The target was the Holliday junction resolvase of Nitrososphaerota.

Target sequence: MSYAKGRRFEWRVKDLLEARGWIVVRAARSKPVDLVAMKGGRILLIECKYDSSISKDRRRLLLELAEGAGAKPVLAKKRRYERGVKLIDLRDGGELSLEEL

Starting antibody Fv, with heavy (HC) and light (LC) chains each numbered sequentially: VH: QVQLVQSGAEVKKPGSSVKVSCKASGYTYRYYTASWVRQAPGQGLEYLGIIHPAIGLINYNEKFKGRVTITADKSTSTAYMELSSLRSEDTAVYYCARGFLDLRILGHRIDVWGQGTMVTVSS VL: DVVMTQSPLSLPVTLGQPASISCRSSQSLVFEKGIYLLYWFQQRPGQSPRRLIYKASNRDSGVPDRFSGSGSGTDFTLKISRVEAEDVGVYYCMQLINLPRTFGQGTKLEIK

Here is the predicted structure of the unmutated complex.
């Protein structure tokens, strides 16, 4: 997967959340997460994966950072020939809708 | 082995600001949080806010939003909390509490509290 | 905000007897299956708070085994199997499932 496609996917996820009232910051360079989203007292730590999977080590790190921050650890994923973005709560593997956030 | 040393007690006038420091010594961990909590005389614990530098998170208790600023200086391993527009009800002991993530044992955080900084606001 | 409610607020105990402190949250503290972001702190007179229990049931390093935590969901308990004189102080529960962090009112443990 090219670096440019992954970055475009991150911006798309950011746009979807912002459209629903979230304040979203892209975490830069050598960071443990791709996006941080905030709305009210809720915080999402988001790892974005375009046509790829999250490693076991990255999943564990995201869970630990989310625990320390009081945040929800979310995997945003999209596969190349599928429509839409799939959001997964890494705490229980459950699928989230953008409305349920 | 991690120790948190806070700056000394301060006496302030209403309307001024105070900045309390919290220096970590001992081991340096890549991932940490710094939280600020205060305790008015004879009262319980009240959360002010948190900074998580690695993910760029800064969050303030809405009660103090607009008056509290939390920062961190990586080069000196020091976290700061500044409270502005001080009032007499801000008289309290201000604690820093820092969580350190030990990546070798994943999910096991070391939580340490500073000694507290008494801030007295009086005319 | 998540409201944390402790009971009792005052707990006089005879030396050597058990003590039990309850903490209830207004929302579930489940982070993931079997993991609850509920913490217990002890504040001895004139001292900073000290973490006793993390994630509902795990004793922190150096905490005597007479302290134990239990509970799930919204209801949690701190138990001291045999109270000693050094256990005098105020005990707080705290949640970190949502920000801001919020504390219970505190339970003052005294020797009667």
């Amino acid at each position: 997967m090219s670096y440019a496609k992954g970055r475009r996917f991150e911006w798309r996820v950011k746009d979807l959340l912002e459209a629903r009232g979230w304040i979203v910051v892209r975490a830069a360079r050598s960071k443990p997460v791709d996006l941080v989203a905030m709305k009210g007292g809720r915080i999402l730590l988001i790892e974005c994966k375009y046509d790829s999977s999250i490693s076991k080590d990255r999943r564990r790190l995201l869970l630990e950072l989310a625990e320390g921050a009081g945040a929800k650890p979310v995997l945003a994923k999209k596969r190349r020939y599928e429509r839409g973005v799939k959001l997964i709560d890494l705490r229980d593997g459950g699928e989230l809708s953008l409305e349920e956030l | 082995q991690v120790q948190l040393v806070q700056s000394g007690a301060e006496v302030k006038k209403p309307g001024s600001s105070v900045k309390v420091s919290c220096k970590a010594s001992g081991y340096t961990y890549r991932y940490y949080t710094a939280s600020w909590v205060r305790q008015a005389p004879g009262q319980g614990l009240e959360y002010l806010g948190i900074i998580h530098p690695a993910i760029g998170l800064i969050n303030y208790n809405e009660k103090f939003k607009g008056r509290v600023t939390i920062t961190a200086d990586k080069s000196t391993s020091t976290a700061y909390m500044e409270l502005s527009s001080l009032r007499s009800e801000d008289t309290a002991v201000y604690y820093c509490a820092r969580g350190f993530l030990d990546l070798r044992i994943l999910g096991h955080r070391i939580d340490v509290w500073g000694q507290g900084t008494m801030v007295t606001v009086s005319s | 905000d998540v409201v944390m409610t402790q009971s009792p607020l005052s707990l006089p105990v005879t030396l050597g007897q058990p003590a039990s402190i309850s903490c209830r949250s207004s929302q579930s503290l489940v982070f993931e299956k079997g993991i609850y972001l509920l913490y217990w702190f002890q504040q001895r007179p004139g001292q900073s708070p000290r973490r006793l229990i993390y994630k509902a049931s795990n004793r922190d390093s150096g905490v005597p085994d007479r302290f134990s935590g239990s509970g799930s969901g919204t209801d949690f308990t701190l138990k001291i199997s045999r109270v000693e004189a050094e256990d005098v102080g105020v005990y707080y529960c705290m949640q970190l499932i949502n920000l801001p962090r919020t504390f219970g009112q505190g339970t003052k443990l005294e020797i009667k």

All structures and binding changes were computed rather than measured, and reflect how a prediction model judged each variant's interface.

## Candidate 1

HC H52->M replaced a CDR-H2 histidine that rested against target A69. The modelled interface improved, and the mutation was kept. Methionine reached both G68 and A69, suggesting that a flexible, nonpolar chain fitted more closely over these small helical residues.

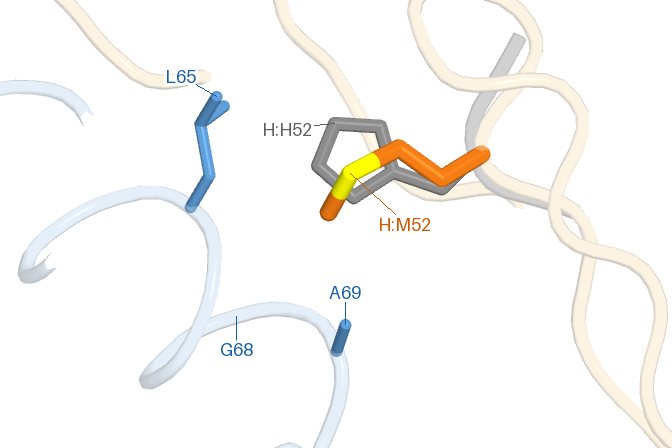
HC H52->M beside target L65, G68 and A69, with the old side chain gray, the new one orange and the target's residues blue. Here and below, any dashes link polar atoms that lie close in one sampled model; a bond that most other predictions lack is treated as absent in the text.

## Candidate 2

HC Y31->D/I55->V altered a CDR-H1 tyrosine lying on target P32, L61 and L65, and a CDR-H2 isoleucine touching target P32, V33 and L45. Relative to candidate 1, the modelled interface deteriorated. Aspartate made no lasting contact, while valine met V33 and L65. The loss of hydrophobic packing probably outweighed new hydrogen bonds from HC Y32 to the target backbone.

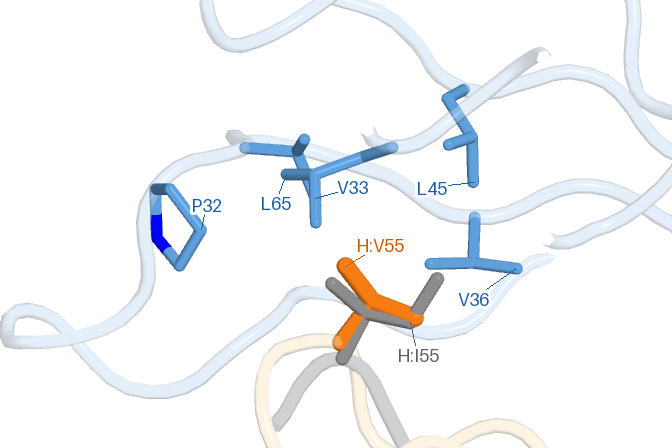
HC I55->V among target P32, V33, V36, L45 and L65.

## Candidate 3

HC A54->L enlarged a CDR-H2 residue that only grazed target K31 and P32. This made the modelled interface deteriorate. Leucine packed against both residues, so the contacts alone did not explain the result.

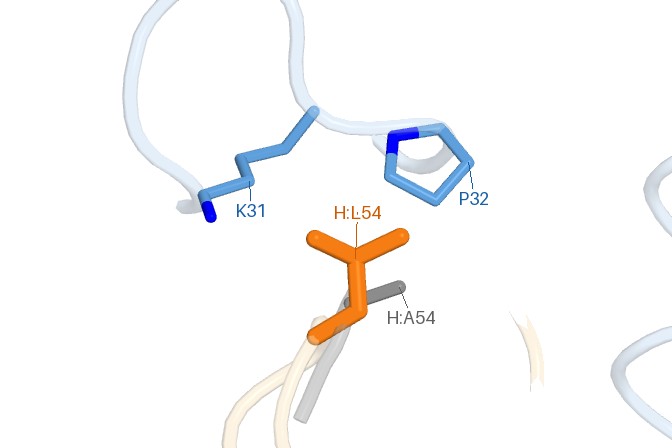
HC A54->L beside target K31 and P32.

## Candidate 4

HC Y31->D/LC F31->Q removed two rings: the tyrosine on target P32, L61 and L65, and a CDR-L1 phenylalanine on target L63, A66, E67 and R91. The modelled interface deteriorated. Aspartate disengaged, glutamine kept only R91, and HC R109 lost its bonds to target E64. Either polar replacement could have cost useful packing.

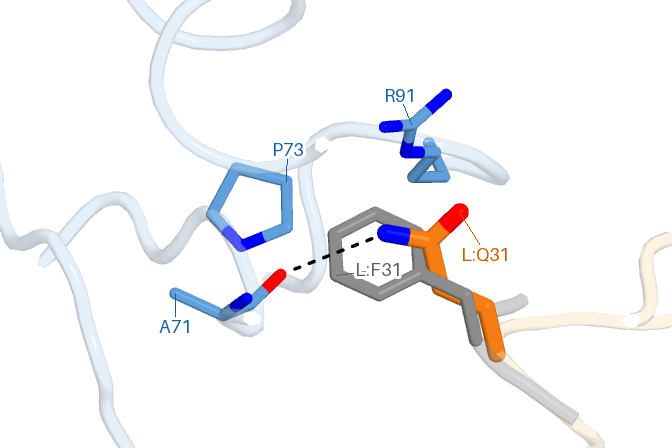
LC F31->Q near target A71, P73 and R91, with the old binder superimposed on the new pose.

## Candidate 5

In HC T33->S/L101->H, the original threonine brushed target G68, and the CDR-H3 leucine lay against target E64. Together the mutations caused the modelled interface to deteriorate. Serine had no stable contact, while histidine stayed on E64. Both replacements reduced nonpolar surface, a possible cause, but their effects could not be separated.

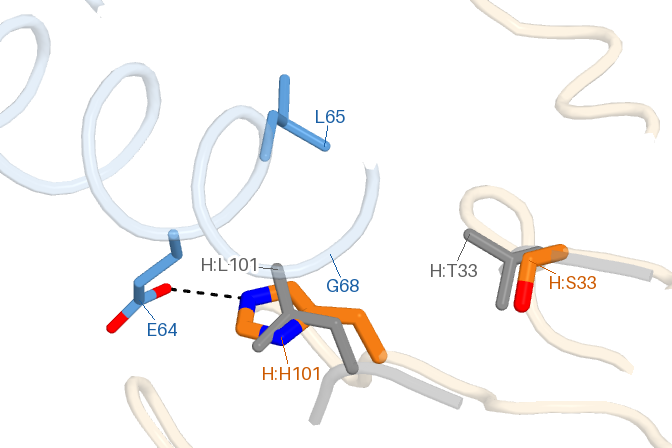
HC T33->S/L101->H near target E64, L65 and G68.

## Candidate 6

LC N98->Q/L99->S changed neighbours in CDR-L3, where asparagine skimmed target G70 and leucine contacted target I43. The modelled interface improved over candidate 1, making this the best design so far. Both new residues met target G41, with serine forming a backbone-to-backbone hydrogen bond, and the HC G107 backbone bonded to target E64. The pair may have let CDR-L3 settle closer to the target loop.

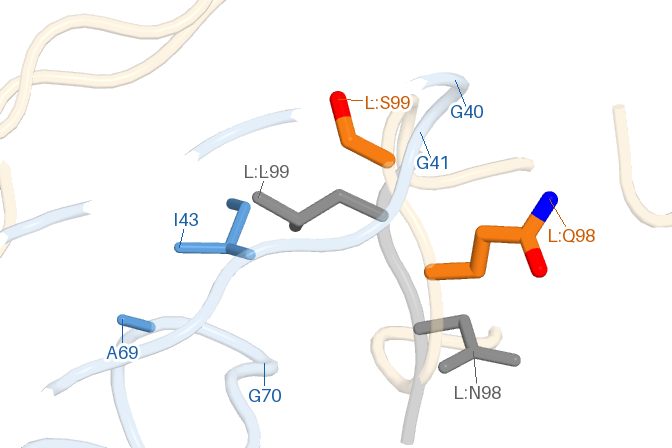
LC N98->Q/L99->S near target G40, G41, I43 and G70.

## Candidate 7

HC L57->V shortened a CDR-H2 side chain that sat on the target strand residues M38 and I43. Against candidate 6, the modelled interface deteriorated. Valine touched I43 and A69 but no longer M38, and contacts with target R60 and L61 disappeared elsewhere. Leucine's longer reach probably suited this hydrophobic patch better.

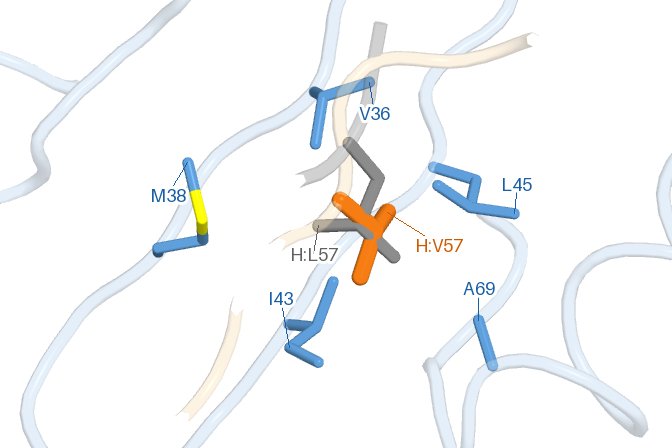
HC L57->V among target M38, I43, L45 and A69.

## Candidate 8

HC L106->Y/LC F31->N replaced a leucine on target R60 and E64 and the phenylalanine then covering target A66, E67, P73 and R91. The modelled interface deteriorated. Tyrosine retained only R60, and asparagine hydrogen-bonded to R91 without reproducing the ring's packing. An added polar bond was apparently insufficient compensation for the surface lost.

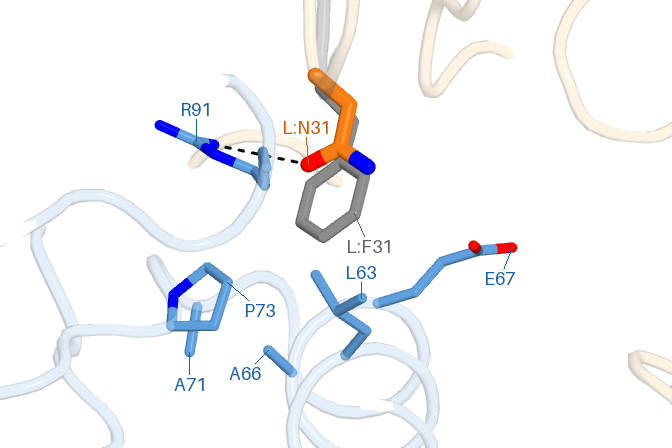
LC F31->N near target A66, E67, P73 and R91.

## Candidate 9

HC T33->S/R109->W changed the threonine that brushed target G68 and a CDR-H3 arginine that formed salt bridges with target E64 and E67 and bonded to the E64 backbone. Here the modelled interface improved, and both mutations were carried forward.

Tryptophan preserved the backbone hydrogen bond and spread across target E64, L65, E67 and G68, while serine made no persistent contact. LC Y39 gained a hydrogen bond to target E67, although LC S99 lost its bond to target G41. Broader coverage of the helix was a plausible reason, but neither mutation was tested alone.

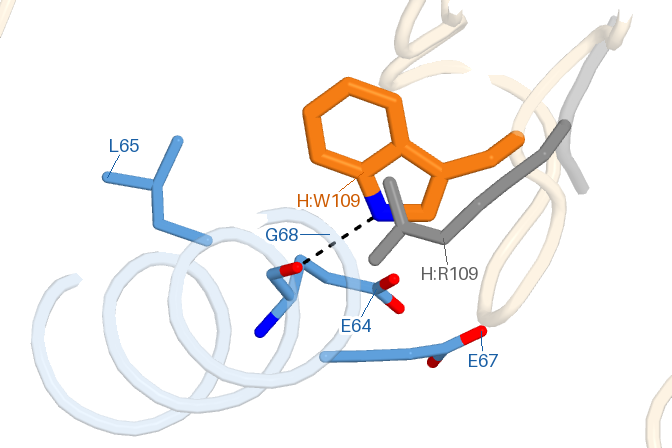
HC R109->W beside target E64, L65, E67 and G68.

## Candidate 10

LC F31->Y added a hydroxyl to the ring resting on target L63, E67 and R91. The modelled interface was essentially unchanged in quality, so candidate 9 remained the best design so far. Tyrosine kept those contacts, reached P73 and hydrogen-bonded to the L63 and E67 backbones. The ring seemed to matter more than the extra bonds.

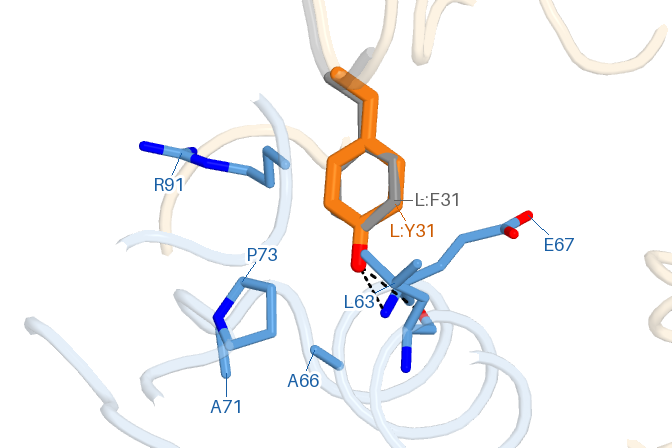
LC F31->Y among target L63, E67, P73 and R91.

## Candidate 11

HC D102->N/L106->P altered a CDR-H3 aspartate with no regular target partner and the leucine on target R60. The modelled interface held level, and the pair was not retained. Asparagine remained unengaged and proline only grazed target E64, suggesting that neither position contributed much.

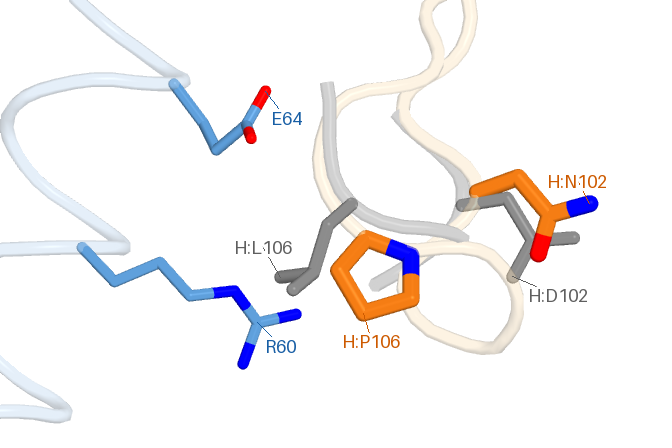
HC D102->N/L106->P near target R60 and E64.

## Candidate 12

HC A54->Y/W109->N exchanged the alanine at the edge of target P32 and the tryptophan spanning target E64, L65, E67 and G68. The modelled interface deteriorated sharply, and the binder could not be placed reliably. Crowding at HC 54, lost helix packing at HC 109, or both may have been responsible.

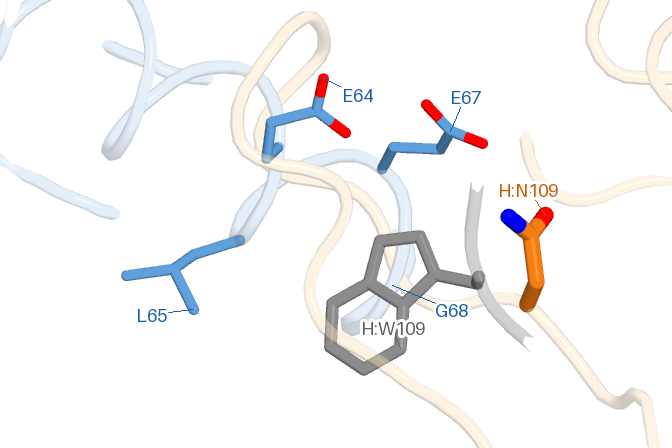
HC W109->N near target E64, L65, E67 and G68, with the variant superimposed on the earlier pose.

## Candidate 13

HC W109->R/LC E32->T returned the helix-covering tryptophan to arginine and replaced a CDR-L1 glutamate touching target L63 and R91. The modelled interface neither improved nor deteriorated appreciably, and candidate 9 stood. Arginine recovered its salt bridges to target E64 and E67 and kept the backbone bond, while threonine touched R91. Charge pairing could apparently substitute for aromatic packing in this setting, which cautioned against crediting tryptophan alone for the earlier gain.

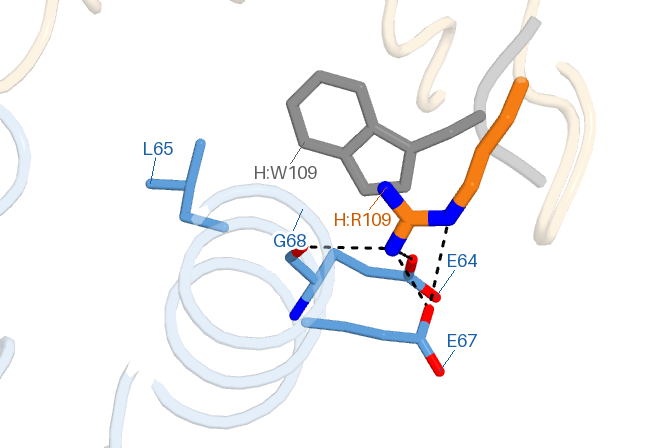
HC W109->R beside target E64, L65, E67 and G68.

## Candidate 14

HC M52->F/LC S99->L enlarged the methionine on target A69 and the serine on target I43. With both in place, the modelled interface deteriorated. Phenylalanine added target L65 and leucine kept I43, but HC I55, HC N59 and LC E32 each lost a contact. The extra bulk may have displaced other interface residues.

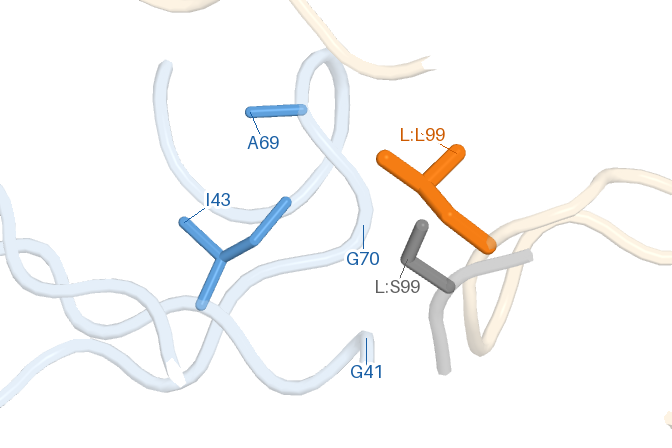
LC S99->L near target G41, I43, A69 and G70.

## Candidate 15

LC Y39->V removed a CDR-L1 tyrosine that hydrogen-bonded to target E67. A large deterioration of the modelled interface followed, leaving no trustworthy pose. Valine lacks both the hydroxyl and the reach for that bond, although the ring may also have supported the surrounding binder loops.

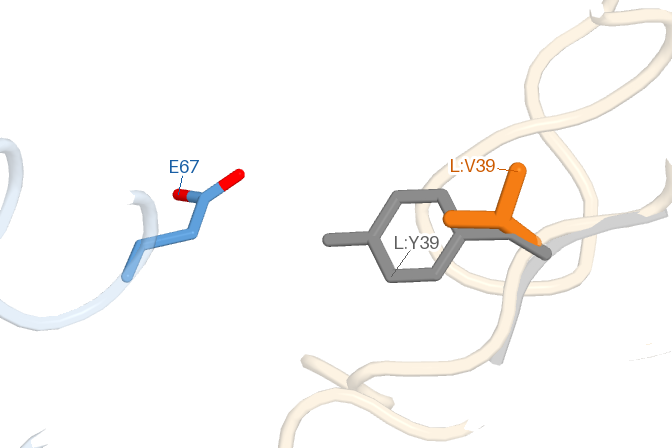
LC Y39->V and target E67, with the variant superimposed on the earlier pose.

## Candidate 16

HC L103->F changed a CDR-H3 leucine in marginal contact with target L61. The modelled interface stayed much the same, and the mutation was not kept. Phenylalanine touched L61 just as lightly, as expected of a peripheral position.

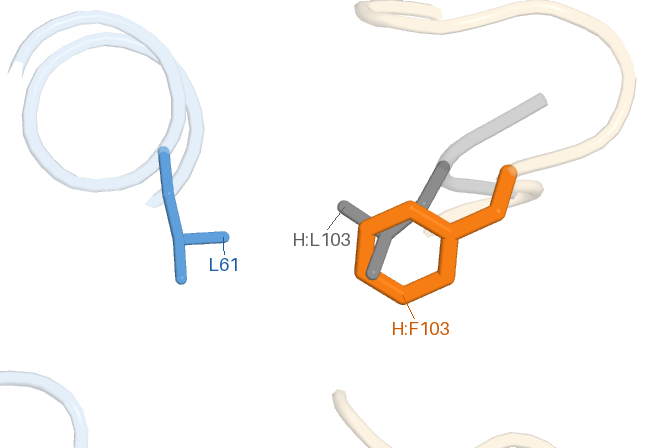
HC L103->F near target L61.

## Candidate 17

HC L57->T/N59->Y altered two CDR-H2 residues lying against target I43, with the leucine also reaching A69. The modelled interface deteriorated severely, and no dependable contacts could be assigned. A shorter, polar threonine probably suited the hydrophobic patch poorly, in keeping with the valine result, though the bulky tyrosine could also have interfered.

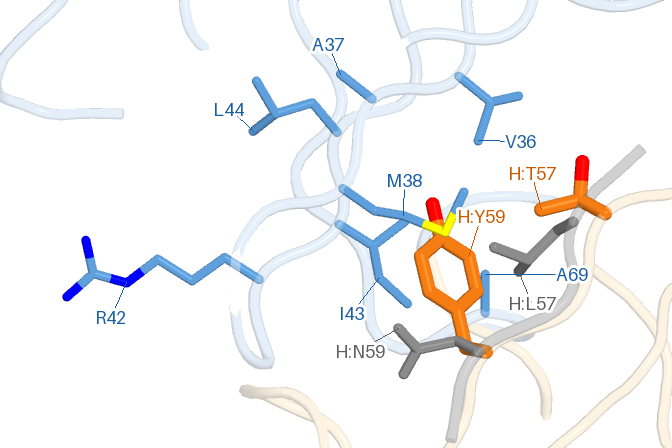
HC L57->T/N59->Y near target M38, I43 and A69, with the variant superimposed on the earlier pose.

## Candidate 18

LC S99->D introduced a negative charge where serine met target I43. Compared with candidate 9, the modelled interface deteriorated. Aspartate touched target G41 and I43, and polar bonds appeared elsewhere, so lost contacts offered no explanation. Placing a carboxylate beside nonpolar I43 may have carried a desolvation cost.

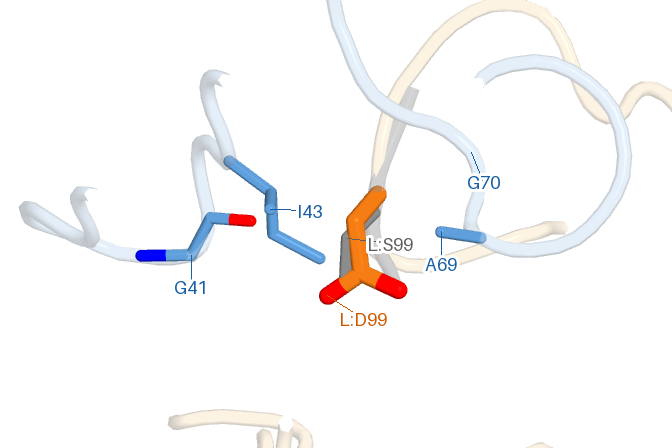
LC S99->D near target G41, I43, A69 and G70.

## The final design and the target's preferences

Candidate 9 was the best overall, with a modelled interface greatly improved over the start. It carried HC T33->S/H52->M/R109->W and LC N98->Q/L99->S.

Final sequence: VH: QVQLVQSGAEVKKPGSSVKVSCKASGYTYRYYSASWVRQAPGQGLEYLGIIMPAIGLINYNEKFKGRVTITADKSTSTAYMELSSLRSEDTAVYYCARGFLDLRILGHWIDVWGQGTMVTVSS VL: DVVMTQSPLSLPVTLGQPASISCRSSQSLVFEKGIYLLYWFQQRPGQSPRRLIYKASNRDSGVPDRFSGSGSGTDFTLKISRVEAEDVGVYYCMQLIQSPRTFGQGTKLEIK

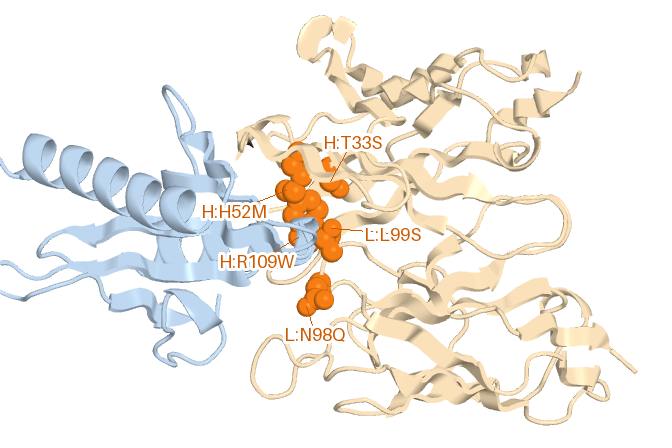
The final complex, with the target pale blue, the binder pale orange and side chains differing from the start as orange spheres.

The predictions favored hydrophobic coverage of the target's helix and adjoining strands and loop. This meant tyrosine at HC 31 over target P32, L61 and L65, flexible methionine at HC 52 on target A69, and aliphatic HC I55 and HC L57 against target V33, L45 and I43. At LC 31, either phenylalanine or tyrosine served against target L63, E67 and R91.

Around target E64 and E67, the models favored hydrogen-bond donors with long reach, notably LC Y39 and either tryptophan or arginine at HC 109. LC K55 also formed a salt bridge with target E67 but was never varied. HC 102, 103 and 106 tolerated change, while small, neutral serine suited LC 99.

The predictions argued against shortening HC L57, enlarging HC A54, removing LC Y39 or placing an acid at LC 99. Polar, nonaromatic replacements for HC Y31 and LC F31 also appeared unfavorable, although that evidence came only from paired mutations.